The binder covered a patch of β-strands and loops on a DUF1579 domain-containing protein from Gemmatimonadaceae, a surface where hydrophobic side chains lay among arginines and glycines. Every structure and outcome here was computed, so "better" and "worse" reflect predicted interfaces and never a measured affinity.

Target sequence: MFSGFLTARRAIRSGIFSVMMLCAIHPVAAQPPSMPGADTARARLAPLKWLVGEWAGPATISSGGRTFTLTQRETVQEAANGTVLMIRGRGSMLDASKVEREVFQAAGLLTYDIGLRRFTWVSSGGTGHLGVTEALVTDSAFVWSTGDRGNMKTRYTITRTPAGEWYEVGEESSDGVTWKRTIEMRLVKH

The starting design, a helical minibinder of 89 residues: MKEKIEELVEELEEILGKTVKAYGEAIKELAEIDEEAAEEILAMLEEYVELGKEDPDAAADDFKRMVKIYLLAEGKEGILDELIEEFEE

Modelled complex:
């Protein structure tokens, strides 16, 4: 029980202070300088460590009343001493000769920005548009966006199913109120 | 079909530049081989007009990606390879 610090002022003269001073002054040769920002960033990314690895499964794209199915693959790696998650996505389809044809690539980089005290997500879908946005990470979801293109907004929500699957729904909106699904995927780690 | 293609090509040429002329010619040639695919690809091209006004390079890239996905889903990769080559002119 610390009574207002200061004042602790004259109370500091108590034996409690003397005991704490002796303990606190003890040199700790085995404790190098801490890096609190890096420790904080790693701790904030911990709810997403389940994403690390290689994933594959079906994805369904919906656009203009059209629906298509492709095979999605995601690679998630830690970087920069565990302070960054690097995410790389690839979508493919088989042609009639059973040759795999890549139709989509995307990459993202997630970090907890110590200065802003929030997650920063940098992403590209391979169109030259670079998104730098805030991501939301909770115990149950990772929500990210590509950034706005004119009045078009995007929102992607990744959740973990009870079976341990990567479940993702992507949505778009022209007014920020009405959202329609553009992609849905369900990936299994291998 | 020809008149609609020419009207759309003229509109998109102002936005997407010279690549739209190649799109229009490729779609007309496709219509002689596969009218259903040509109609669908024309409908896709029309959907990118508004995006093309804001970001013509992104609209072109998104359009070509959706055409590729559509043709692969239809088992039409022979048309895909020829059509994509013409789009890249």
């Amino acid at each position: 029980m610390f009574s207002g610090f200061l004042t602790a002022r004259r109370a500091i003269r108590s034996g409690i202070f003397s005991v704490m001073m002796l303990c606190a002054i003890h040199p700790v040769a085995a404790q190098p300088p801490s890096m609190p920002g890096a420790d904080t960033a790693r701790a904030r990314l911990a709810p997403l460590k389940w994403l690390v690895g290689e994933w594959a499964g079906p994805a369904t794209i919906s656009s203009g009343g059209r629906t298509f199915t492709l095979t999605q693959r995601e690679t998630v790696q830690e970087a920069a001493n565990g302070t960054v998650l690097m995410i790389r996505g690839r979508g493919s389809m088989l042609d009639a000769s059973k040759v795999e044809r890549e139709v989509f690539q995307a990459a993202g980089l997630l970090t907890y920005d110590i200065g802003l005290r929030r997650f920063t997500w940098v992403s590209s879908g391979g169109t030259g548009h670079l998104g730098v946005t805030e991501a939301l990470v909770t115990d149950s979801a990772f929500v990210w966006s590509t950034g706005d293109r004119g009045n078009m907004k995007t929102r992607y929500t990744i959740t973990r199913t009870p079976a341990g699957e990567w479940y993702e729904v992507g949505e778009e909106s022209s007014d920020g109120v009405t959202w329609k699904r553009t992609i849905e995927m369900r990936l299994v780690k291998h | 079909m020809k008149e609609k293609i020419e009207e759309l090509v003229e509109e998109l040429e102002e936005i997407l530049g010279k690549t739209v002329k190649a799109y229009g010619e490729a779609i007309k040639e496709l219509a002689e081989i596969d009218e259903e695919a040509a109609e669908e690809i024309l409908a896709m091209l029309e959907e990118y007009v508004e995006l093309g006004k804001e970001d013509p390079d992104a609209a072109a890239d998104d359009f070509k990606r959706m055409v590729k996905i559509y043709l692969l889903a239809e088992g039409k990769e022979g048309i895909l390879d020829e059509l994509i080559e013409e789009f890249e002119e």

The binder's fourth helix lay across the target's F68, M93, V103 and F104, while acidic binder residues paired with the target's R66, R101 and R149. Each candidate was built from the running best and compared with it.

## Candidate 1: K68R/I69L

K68R/I69L, in the binder's fourth helix, ranked worse and was dropped. Arginine kept the hydrogen bond to the backbone of target E102 but no longer leaned on V103. Leucine still met the target's F68 and V103 but lost M93. Thinner hydrophobic packing was a plausible cause.

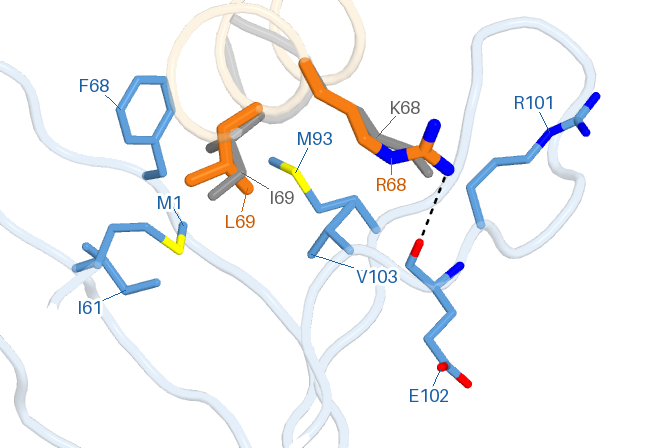
I69L and K68R near target F68, M93, E102 and V103, with old side chains in gray, new ones in orange and target residues in blue. In every panel, a dashed line is a polar contact in that particular model; the text goes by what most predictions agree on, which may be fewer bonds.

## Candidate 2: A43K/E54V

With A43K/E54V in the third helix, predicted binding was essentially unchanged, and the starting design stayed. Lysine, like alanine, only grazed target R66. Valine settled against target R149 and G150, but binder D62 lost its salt bridge to R149, perhaps cancelling the gain.

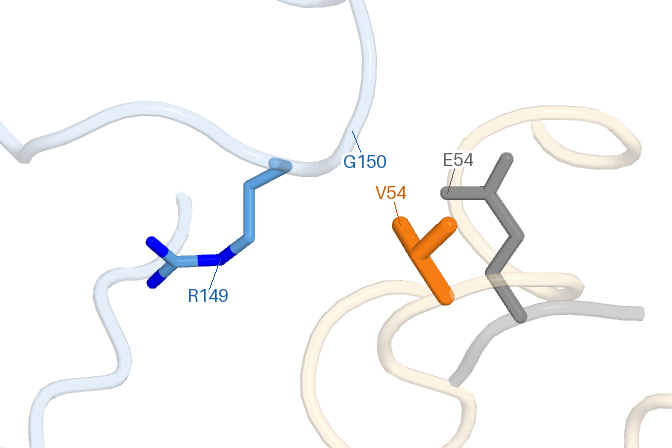
E54V beside target R149 and G150.

## Candidate 3: Y70L

Y70L weakened predicted binding and was set aside. Leucine still touched target F68, though without a ring to offer it. Binder E74 gained a salt bridge to target R66, but the third helix lost contacts with R66 and R149, suggesting that the smaller side chain changed how the binder sat.

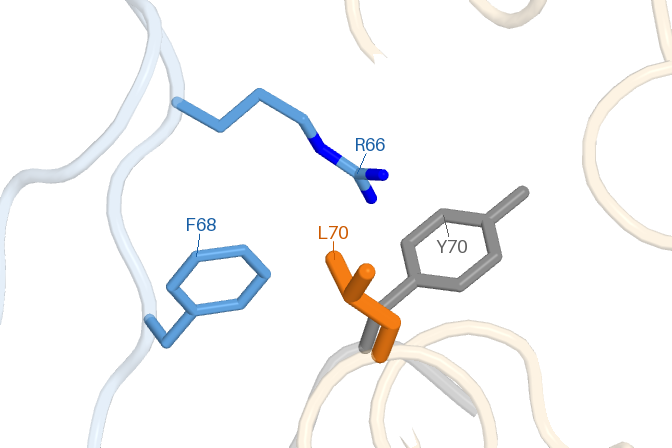
Y70L with target R66 and F68.

## Candidate 4: D62Q/E77L

D62Q/E77L was less likely to bind, by the model, and was discarded. Uncharged glutamine gave up the salt bridge to target R149. In the fifth helix, leucine relieved a like-charge clash with target D95 but lost the glutamate's contacts with D95 and A96. Salt bridges to target R66 and R101 also vanished, so no single loss could be blamed.

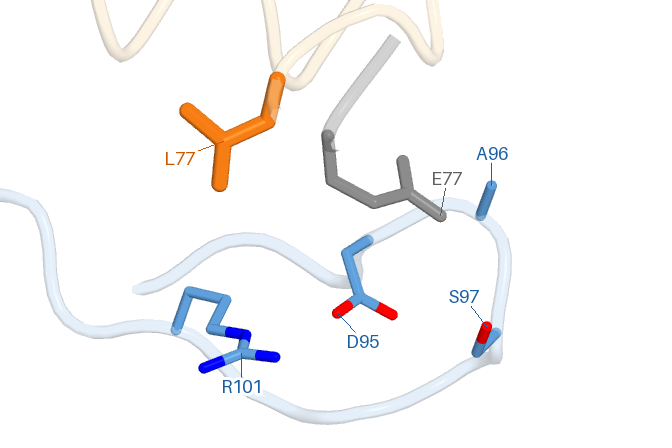
E77L near target D95, A96 and R101.

## Candidate 5: D61V/L72F

Predicted affinity fell with D61V/L72F, and neither replacement was kept. Valine rested on target T127, and phenylalanine added the target's L94 and V103 to the leucine's partners. Binder D81 lost its salt bridge to target R101, but broader contact had clearly not meant a better fit.

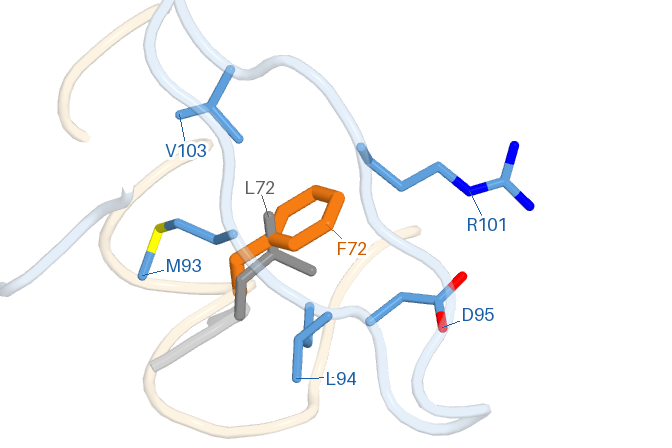
L72F among target M93, L94, D95, R101 and V103.

## Candidate 6: I33E

I33E, in the second helix, ranked better and became the running best. Neither side chain made lasting contact with the target, so the effect was presumably indirect. Binder A43 and E47 now engaged target G64, and binder M66 reached target I61, while some contacts with the target's R66 and R101 disappeared.

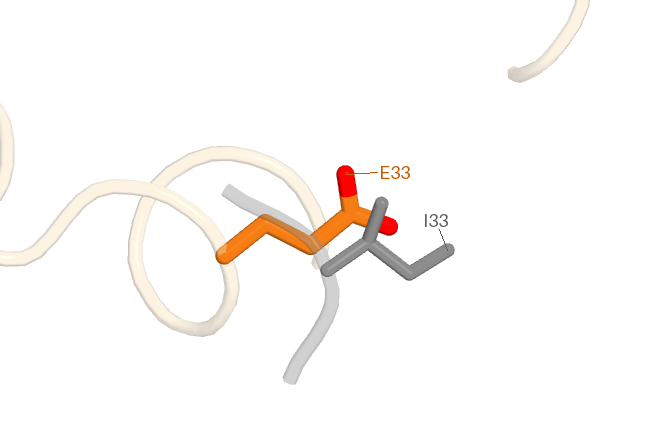
I33E, with the old binder laid onto the new pose and no target residue close enough to draw.

## Candidate 7: I69T/E77F

I69T/E77F was predicted to destabilize the complex and went no further. Isoleucine had nestled among the target's I61, F68, M93 and V103, whereas the smaller, polar threonine reached only F68 and M93. Phenylalanine traded target D95 and A96 for R101. An underfilled hydrophobic patch was one likely cost.

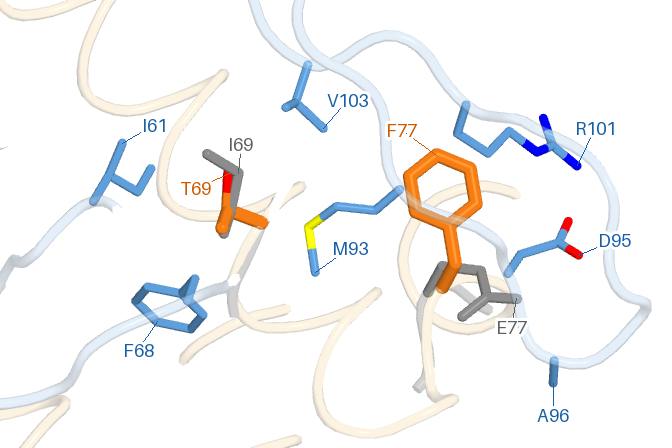
I69T and E77F with target I61, F68, M93, D95, A96, R101 and V103.

## Candidate 8: D62H

D62H left the ranking about level and was not adopted. Histidine gave up the salt bridge to target R149 and merely brushed T127. That ion pair seemed dispensable, possibly because binder D55 also paired with R149.

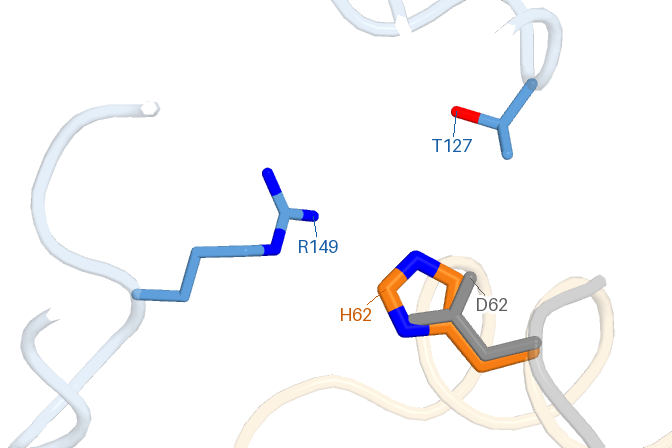
D62H near target T127 and R149.

## Candidate 9: D55N/R65K

Predicted affinity held steady with D55N/R65K, so the running best stood. Asparagine, in a binder loop, still lay against target R149 without the salt bridge. Lysine stayed on target F104, left V103 and hydrogen-bonded to the backbone of G125. Another ion pair with R149 had gone at no apparent net cost.

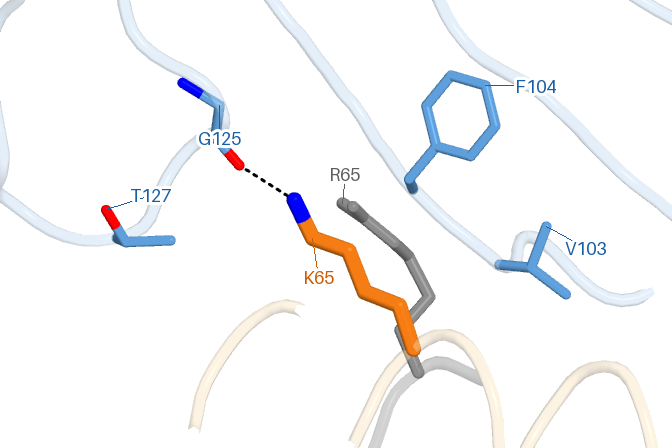
R65K with target V103, F104, G125 and T127.

## Candidate 10: E77S

E77S ranked much the same and was not carried forward. Serine lost the hydrogen bond to the backbone of target A96, but also escaped the negative charge of D95, perhaps an even trade. This hinted that losing the glutamate had not by itself sunk the earlier pairs.

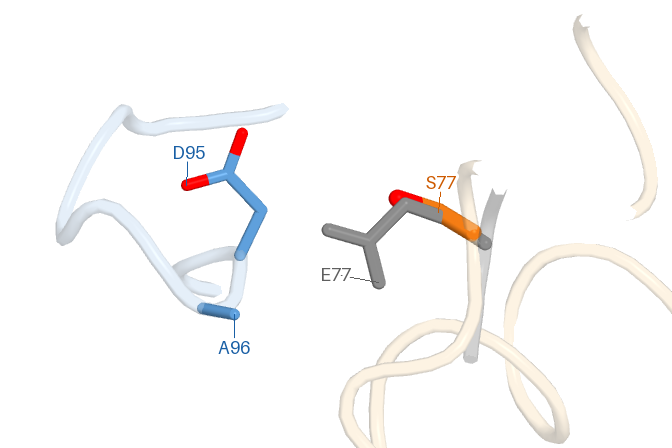
E77S beside target D95 and A96.

## Candidate 11: A43K/Y70W

A43K/Y70W strengthened predicted binding and took over as the running best. Lysine rested on target G64, as alanine had. Tryptophan kept the tyrosine's packing against target R66 and F68 and added a hydrogen bond to S63. A broad ring with an NH donor could suit this partly polar spot, although the two replacements were not separated.

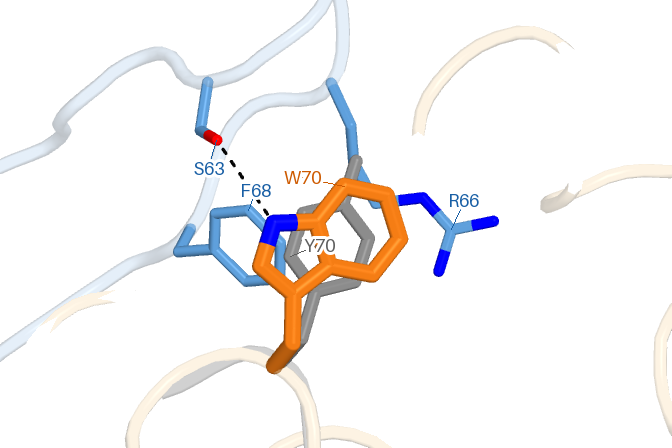
Y70W against target S63, R66 and F68.

## Candidate 12: E47P/I69F

E47P/I69F ranked far worse and was abandoned. The glutamate had hardly touched the target, but proline lacks a backbone NH and may have distorted the third helix. Phenylalanine kept three of the isoleucine's partners while losing target F68. Either change could have done the damage.

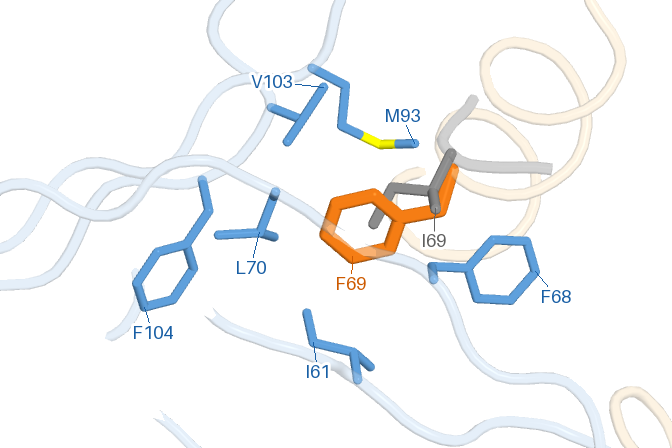
I69F among target I61, F68, M93, V103 and F104.

## Candidate 13: L72A/A73Q

Predicted affinity fell sharply with L72A/A73Q, which was rejected. Leucine had spanned the target's M93, D95 and R101, but alanine reached only M93. Glutamine added hydrogen bonds to target R66 and the backbone of T67. These apparently could not repay the lost packing, or else the longer side chain crowded the interface.

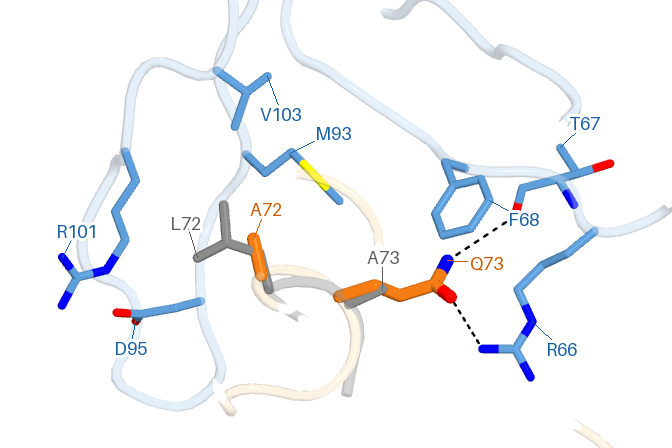
L72A and A73Q with target R66, T67, F68, M93, D95 and R101.

## Candidate 14: R65Q/L72K

R65Q/L72K was far less likely to bind, by the model, and was dropped. Glutamine kept a hydrogen bond to the backbone of target G125 but left F104 for T127. Lysine put a positive charge beside target R101, and both it and binder I69 lost touch with target M93. Uncovering two hydrophobic residues probably hurt.

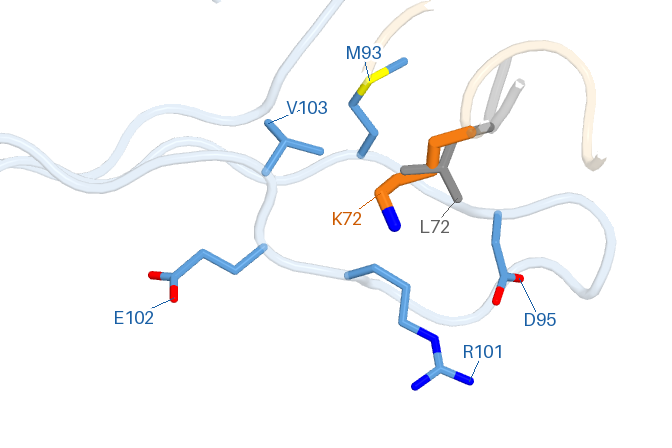
L72K near target M93, D95, R101 and V103.

## Candidate 15: K43D/W70Y

With K43D/W70Y, predicted binding was weaker, and the running best remained. Aspartate still lay on target G64, while tyrosine lacked the tryptophan's hydrogen bond to target S63. Binder E47 picked up bonds to S63 and G64 without rescuing the design. This supported tryptophan, though the charge reversal may also have mattered.

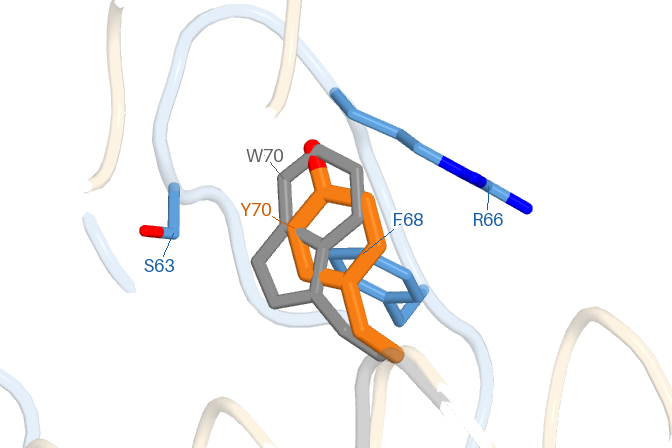
W70Y with target S63, R66 and F68.

## Candidate 16: A37L/E40N

A37L/E40N, in the third helix, was predicted to stabilize the complex and became the running best. Leucine lay against target R66, which alanine had scarcely reached. Asparagine exchanged a salt bridge with R66 for a hydrogen bond to the backbone of target G64, and binder E47 regained its own bond there. Together, packing and backbone bonds seemed to serve this region better than the ion pair.

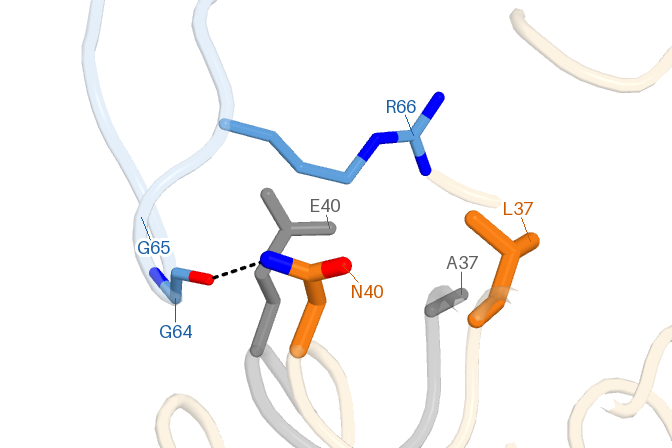
E40N and A37L beside target G64, G65 and R66.

## Candidate 17: A58L/K68R

A58L/K68R made little difference to predicted binding and was not retained. Leucine gained packing on target R149, while arginine lost the lysine's contact with target V103 and its hydrogen bond to E102. Gain and loss may have balanced.

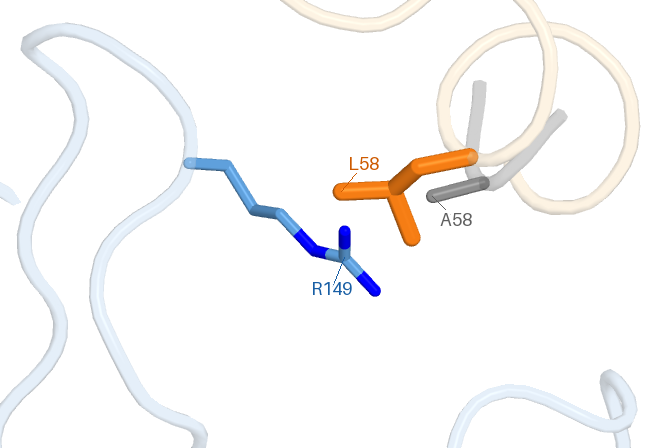
A58L next to target R149.

## Candidate 18: K68R

K68R alone ranked level with the running best and was left out. Arginine kept the bond to the backbone of target E102 but lost V103, and binder E77 let go of target D95 and A96. This tolerance pointed to I69L as the likelier liability in the first candidate, although the background had since changed.

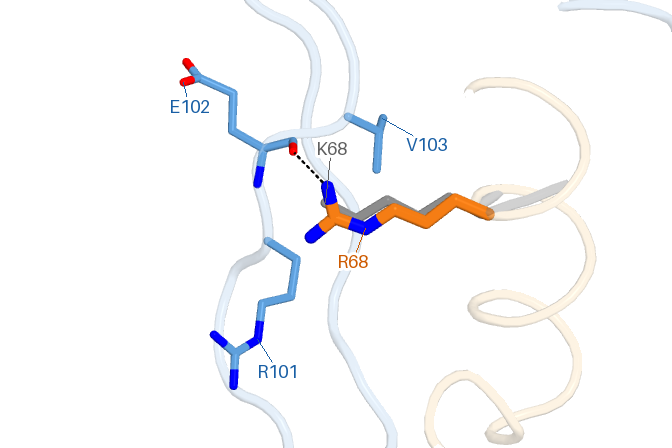
K68R near target R101, E102 and V103.

## What the predictions favored

The best design overall was candidate 16, carrying I33E/A37L/E40N/A43K/Y70W. It ranked far better than the start, and its interface was predicted with confidence.

Final sequence: MKEKIEELVEELEEILGKTVKAYGEAIKELAEEDEELAENILKMLEEYVELGKEDPDAAADDFKRMVKIWLLAEGKEGILDELIEEFEE

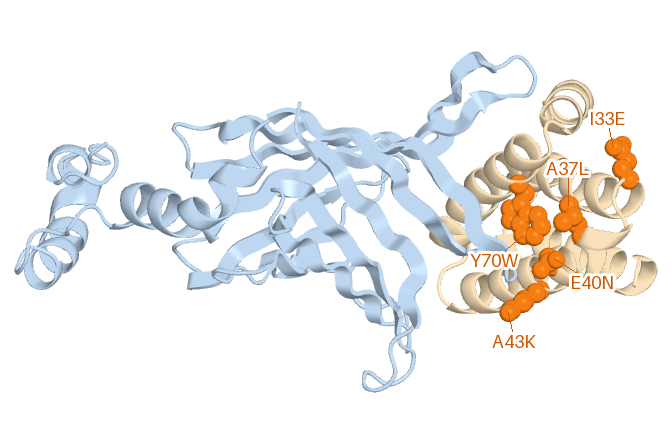
The whole final complex, with the target in pale blue, the binder in pale orange and the side chains that differ from the start as orange spheres.

The predictions favored well-fitted hydrophobic side chains along the binder's fourth helix: isoleucine at 69 among the target's I61, F68, M93 and V103, leucine at 72 over M93, and tryptophan at 70 against S63, R66 and F68. Every candidate that altered binder position 69 or 72 ranked worse, though each carried a second replacement. Long basic side chains suited binder positions 65 and 68, where they could hydrogen-bond to the target's backbone.

On the third helix, the predictions favored leucine at 37 against target R66, together with asparagine at 40 bonded to the backbone of G64. Glutamate at binder position 33 helped without direct contact, while individual salt bridges to target R149 appeared optional.

The changes to avoid, by the same predictions, were resizing or adding polarity to binder positions 69 and 72, removing the aromatic ring at 70, and probably placing proline in the third helix. On this surface, the fit of a side chain seemed to matter more than how many residues it touched.